The target is the bacterial ribosomal processing cysteine protease Prp.

Target sequence: MTRVVYKKNHGHYFECTGHSNYDQNGKDLVCAAVSTLCCTLANSLMEKGIEPIAYEDGAVVIRTSEEDLETSTIFHTVMIGFDCLAEQYGDYIEIF

Starting nanobody, numbered sequentially rather than by an antibody scheme: EVQLVESGGGLVQAGGSLRLSCVASGIDIEDDVTAWYRQPPGNERDWVATIVDDSPAYADSVKGRFTVSRDNAKNTLYLQMNSLEPEDTATYYCWDFDNNIWGQGTLVTVSS

In silico complex, binder last:
């Protein structure tokens, strides 16, 4: 189960964790999609000078107090991607 | 007014256990994102564990050894640390997202 946390309150908090447990083809596709979304979020934010707190195998943790439109749009766009995944693969993704 | 206070740190032998506490005042942590971080001597502050809606997550370096939990009645965040290693030596901080506040830290020293 991939665990995604997103909270917006005077800034942004994002966390994506979950163990890759390969036993079905659907899980492989989900892991690839999740990794792509996390990478997109992290790299887009790093281009703005926002460094992840954790960016390691199995965990991405990002916290920022930035509330500008560009930063908020990046989070919003990526979270739409996670929402789309959860609609199709809700047995593999939980969003908090 | 809003405050996080860590306690429970100390000196422990490798393989030992400690339980850290973080008491929150002036805020309610029940619906918040709360976390433990640690700062090894001479290094940056590293993420250790997070808990939100009773769902915990851990850094790879502590998985299976550390357990984060929350007692909402006591407004307290806990970190149970088992099988401690010298590499776990650090000042441990709790953090609260809604208010973006940190505690003062509690020192954990693990001797070999």
């Amino acid at each position: 189960m991939t665990r995604v946390v997103y909270k917006k309150n005077h800034g942004h908090y994002f966390e994506c964790t979950g163990h890759s447990n390969y036993d079905q083809n659907g899980k492989d596709l989900v892991c690839a999609a999740v990794s792509t979304l996390c990478c997109t979020l992290a790299n887009s934010l790093m281009e703005k000078g926002i460094e992840p707190i954790a960016y390691e195998d199995g965990a991405v943790v990002i916290r920022t107090s930035e509330e500008d439109l560009e930063t908020s749009t990046i989070f919003h766009t990526v979270m739409i991607g996670f929402d789309c995944l959860a609609e199709q693969y809700g047995d593999y993704i939980e969003i908090f | 007014e809003v405050q996080l206070v860590e306690s429970g740190g100390g000196l422990v032998q490798a393989g030992g256990s400690l339980r850290l506490s973080c008491v929150a005042s002036g805020i309610d942590i029940e619906d918040d994102v709360t976390a433990w971080y640690r700062q090894p001597p001479g290094n940056e502050r590293d993420w250790v564990a997070t808990i939100v809606d009773d769902s915990p997550a851990y850094a790879d370096s502590v998985k299976g050894r550390f357990t984060v939990s929350r007692d909402n009645a006591k407004n307290t965040l806990y970190l149970q640390m088992n099988s401690l290693e010298p590499e776990d030596t650090a000042t441990y901080y709790c953090w609260d997202f809604d208010n973006n506040i940190w505690g003062q830290g509690t020192l954990v020293t693990v001797s070999s």

All structures and binding outcomes here are computed predictions, not laboratory measurements.

## Mutant 1

Would you expect A59N to help the starting nanobody, our baseline, engage the target?

Prediction: No, it should hinder engagement. Ala59, in the binder's CDR2, only grazes the target's Glu56, and so does Asn. The contacts leave the loss unexplained.

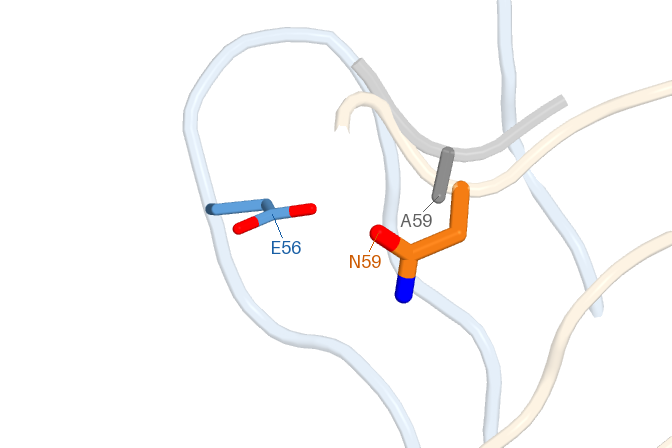
A59N beside target Glu56, with the old side chain gray, the new one orange and target residues blue. In every panel, a dashed line is a polar contact in that particular model; the text goes by what most predictions agree on, which may be fewer bonds.

## Mutant 2

Can the F97M mutant out-bind the baseline?

Prediction: Yes, it can. In CDR3, Phe97 lies against target Lys7, Lys8, Asn9, His12 and Tyr13. Met keeps only Lys7 and Tyr13; elsewhere, binder Asn100 picks up target His10 while some other packing disappears. A flexible chain may fit here more comfortably than a rigid ring. F97M joins the baseline.

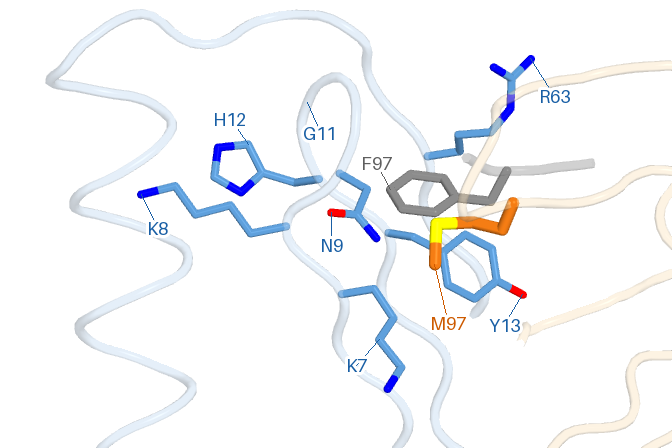
F97M with target Lys7, Asn9, His12 and Tyr13.

## Mutant 3

True or false: P56Q would boost the binder's affinity for the target.

Prediction: False; affinity drops sharply. Pro56 in CDR2 just brushes target Arg3, yet with Gln no reliable complex emerges. Proline's ring restricts the backbone, so its job may be to shape the loop.

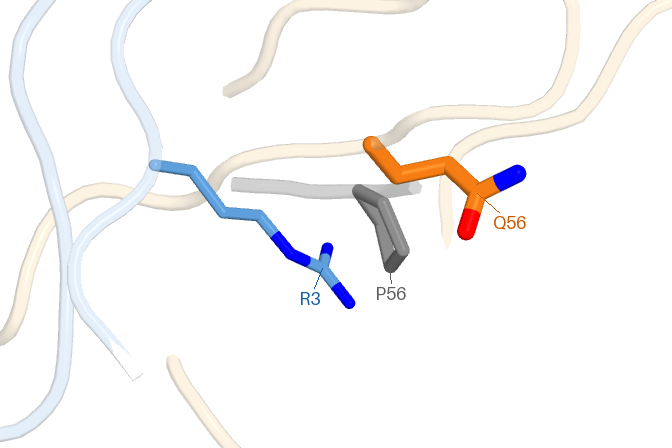
P56Q near target Arg3.

## Mutant 4

In what direction, if any, would A57Y move binding?

Prediction: Steeply downward. Ala57 in CDR2 rests against target Arg3 and Thr17. The Tyr mutant cannot be placed with confidence, probably because the ring has no room against these strands.

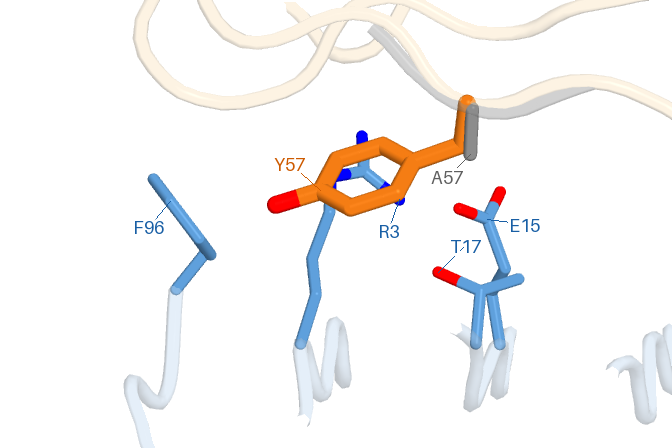
A57Y laid onto the baseline's pose, with target Arg3, Glu15, Thr17 and Phe96.

## Mutant 5

Would you expect P56H to help the binder engage the target?

Prediction: No, it should hinder engagement severely. His, like Gln, leaves no dependable pose. Since Pro56 hardly meets target Arg3, lost backbone restraint is again the likelier cause.

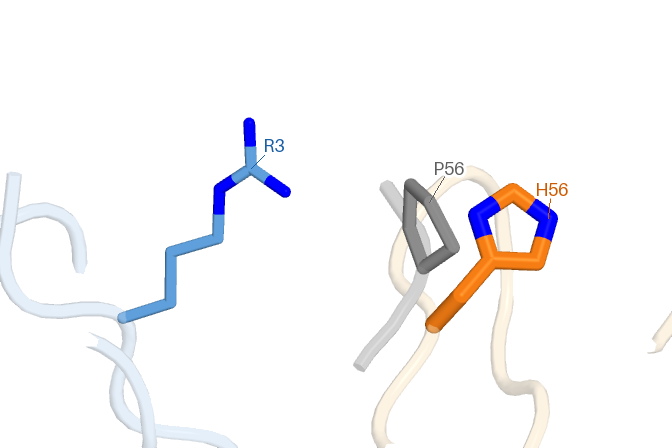
P56H near target Arg3.

## Mutant 6

Can the S55D mutant out-bind the baseline?

Prediction: No, it falls short. Ser55 in CDR2 hydrogen-bonds to target Arg3 through backbone and side chain, and leans on target Phe96. Asp keeps the backbone bond and the packing and forms a salt bridge with Arg3, but sits near the target's Glu94. That repulsion may outweigh the bridge.

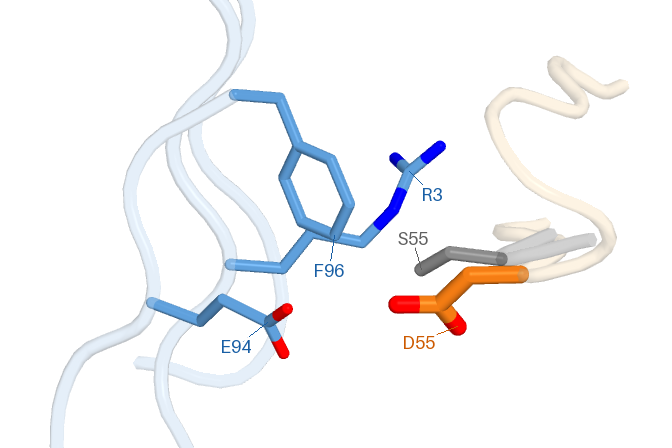
S55D with target Arg3, Glu94 and Phe96.

## Mutant 7

True or false: S55E would raise affinity for the target.

Prediction: False; affinity falls a long way. Ser55's hold on target Arg3 and Phe96 gives way to an uncertain pose. Glu carries Asp's charge on a longer chain, so bulk may compound the problem.

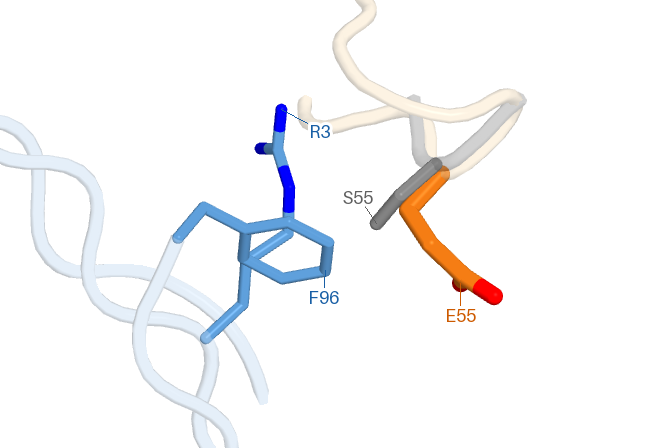
S55E with target Arg3 and Phe96.

## Mutant 8

Which way, if any, would D53E move binding?

Prediction: Upward. Asp and Glu at this CDR2 position both lie against target Phe96. The extra methylene may meet the ring better, though the unchanged contacts cannot confirm that. D53E is carried forward alongside F97M.

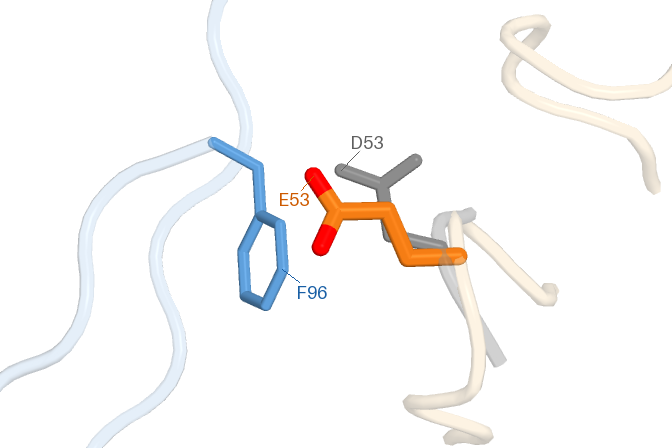
D53E beside target Phe96.

## Mutant 9

Would you expect A57S to help the binder engage the target?

Prediction: No, it should hinder engagement greatly. Ser keeps Ala57's packing against target Arg3 and Thr17 and adds hydrogen bonds to Arg3 and Glu15. These apparent gains do not explain the result; perhaps even a hydroxyl crowds the site.

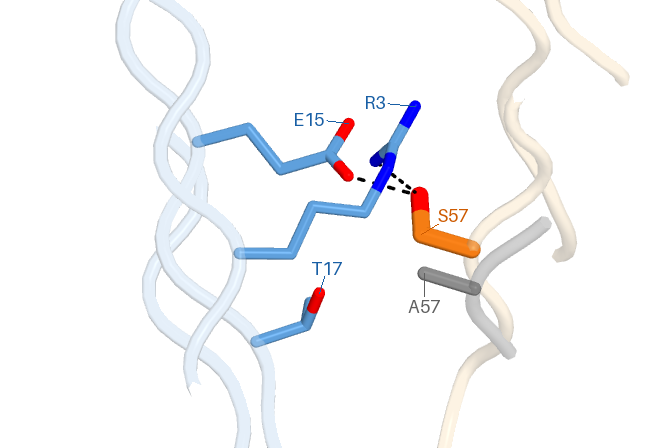
A57S with target Arg3, Glu15 and Thr17.

## Mutant 10

Can the V33T mutant out-bind the baseline?

Prediction: No, it falls far short. Val33 in CDR1 nestles against target Lys7, whereas Thr only skims Lys7 and Val5. The two are similar in shape, which suggests that nonpolar character matters here.

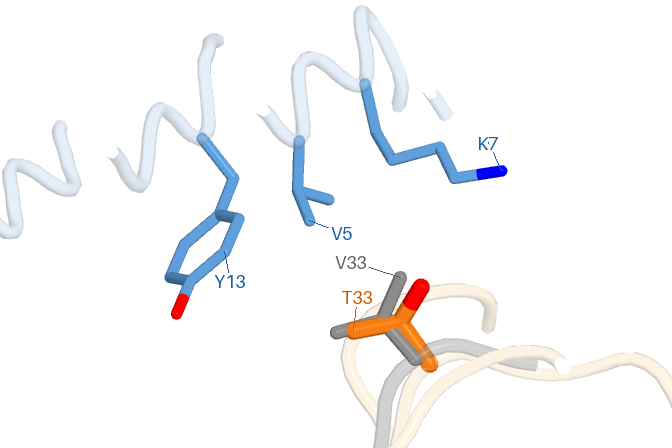
V33T with target Val5, Lys7 and Tyr13.

## Mutant 11

True or false: V52I would boost the binder's affinity.

Prediction: False; affinity stays about level. Val52 in CDR2 sits against target Phe96, and Ile also reaches target Val5. The extra carbon seems tolerated but earns nothing clear, so the baseline keeps Val.

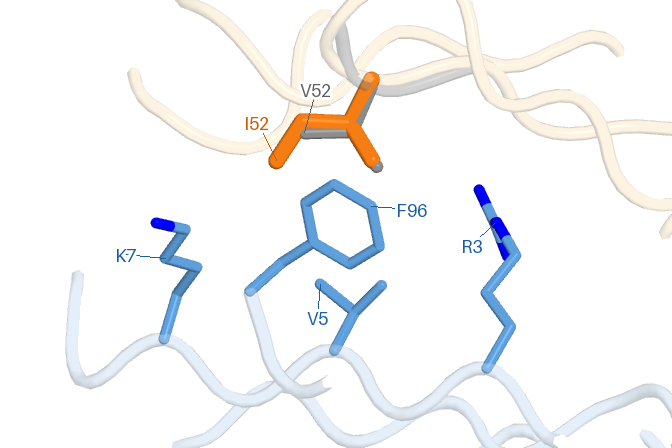
V52I with target Arg3, Val5, Lys7 and Phe96.

## Mutant 12

In what direction, if any, would V52R move binding?

Prediction: Sharply downward. Val52's nonpolar contact with target Phe96 is replaced by no convincing pose at all. A long, positive side chain probably suits neither this hydrophobic patch nor the target's nearby Arg3 and Lys7.

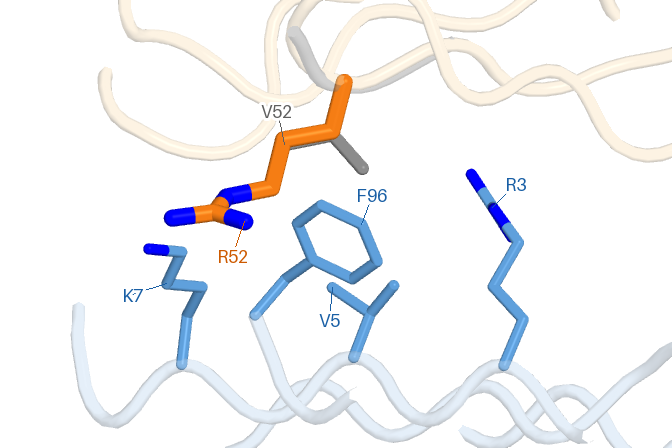
V52R laid onto the baseline's pose, with target Arg3, Val5, Lys7 and Phe96.

## Mutant 13

Would you expect A57G to help the binder engage the target?

Prediction: Yes, it should help. Where Ala57 presses on target Arg3 and Thr17, Gly only brushes them and Glu15. Meanwhile, in the binder's framework, Trp47 gains packing against target Glu15, and Asp60 hydrogen-bonds to the backbone of target Gly58. Removing the methyl may let the surfaces settle together. A57G joins the baseline.

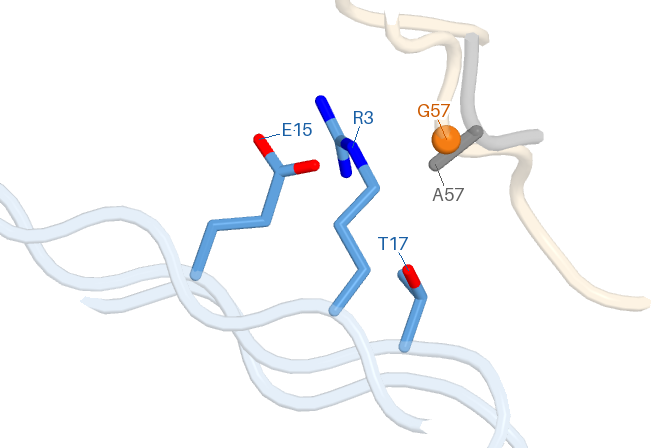
A57G with target Arg3, Glu15 and Thr17.

## Mutant 14

Can the G57T mutant out-bind the baseline?

Prediction: No, it falls well short. Gly57 lies lightly over target Arg3, Glu15 and Thr17, while Thr yields no trustworthy complex. Together with Tyr, Ser and Ala, this points to very little room for a side chain.

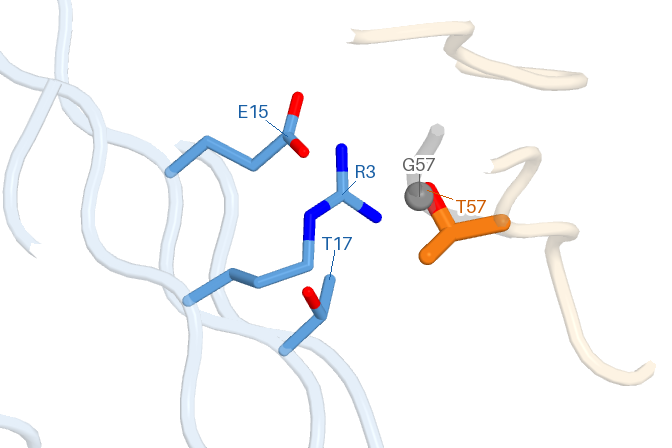
G57T with target Arg3, Glu15 and Thr17.

## Mutant 15

True or false: D98S would increase affinity for the target.

Prediction: False; affinity stays roughly level. Asp98 in CDR3 makes a backbone hydrogen bond with target Asn9, and Ser preserves it, which may be why the side chain matters little. Binder Trp47 loses its contact with target Glu15 at no evident cost. Asp stays.

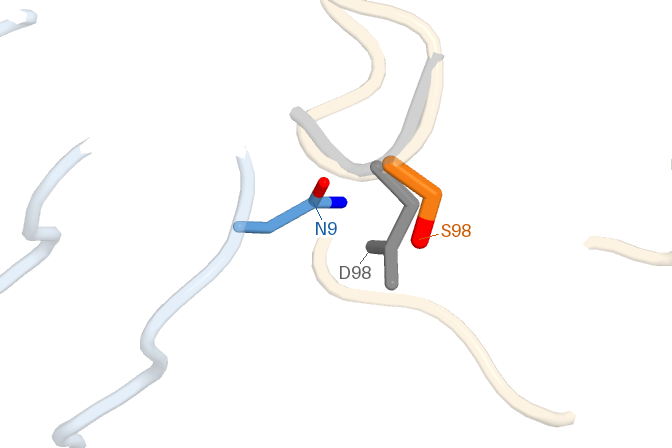
D98S beside target Asn9.

## Mutant 16

Which way, if any, would V33N move binding?

Prediction: Far downward. Val33's packing against target Lys7 dwindles to a graze with Asn. Binder Glu53 gains a salt bridge to Lys7 and Trp47 shifts its packing, but binder Thr50 and Asp60 lose contacts with target Glu15 and Glu56, respectively. As with Thr, polarity at this position seems costly.

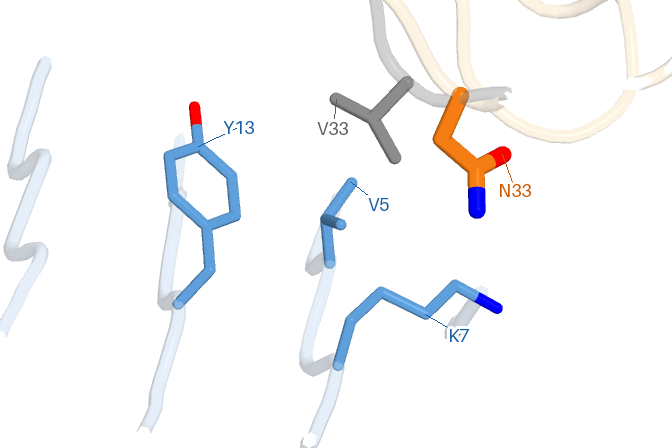
V33N with target Val5, Lys7 and Tyr13.

## What the target wants

The best design combines F97M, D53E and A57G. It is predicted to bind far better than the starting nanobody, with a confidently modelled interface.

Final sequence: EVQLVESGGGLVQAGGSLRLSCVASGIDIEDDVTAWYRQPPGNERDWVATIVEDSPGYADSVKGRFTVSRDNAKNTLYLQMNSLEPEDTATYYCWDMDNNIWGQGTLVTVSS

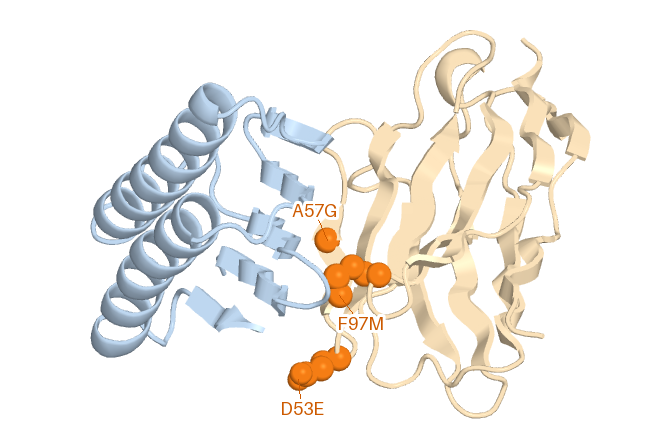
The final complex, with the target pale blue, the binder pale orange and the side chains that differ from the start as orange spheres.

The predictions favor nonpolar side chains over the target's strands: binder Val33 against Lys7, Met97 rather than Phe against Lys7 and Tyr13, and Val or Ile at 52 against Val5 and Phe96. In CDR2 they also favor Glu53 beside target Phe96, a small, neutral Ser55 bonded to target Arg3, proline at 56 and glycine at 57. Position 98 accepts Asp or Ser.

Other binder residues contribute in the model but are never mutated. Tyr37 meets target Ile53; Trp47 covers Glu15, Ala59 and Val61; Thr50 hydrogen-bonds to Tyr13 and Glu15; Asp60 bonds to Glu56 and Gly58 through backbone atoms; and Trp95 rests on Tyr13 and Arg63.

The predictions disfavor polar residues at binder position 33, Arg at 52, acids at 55, replacing Pro56, anything larger than Ala at 57, and Asn at 59. At this site, fit appears to count for more than an added hydrogen bond or salt bridge.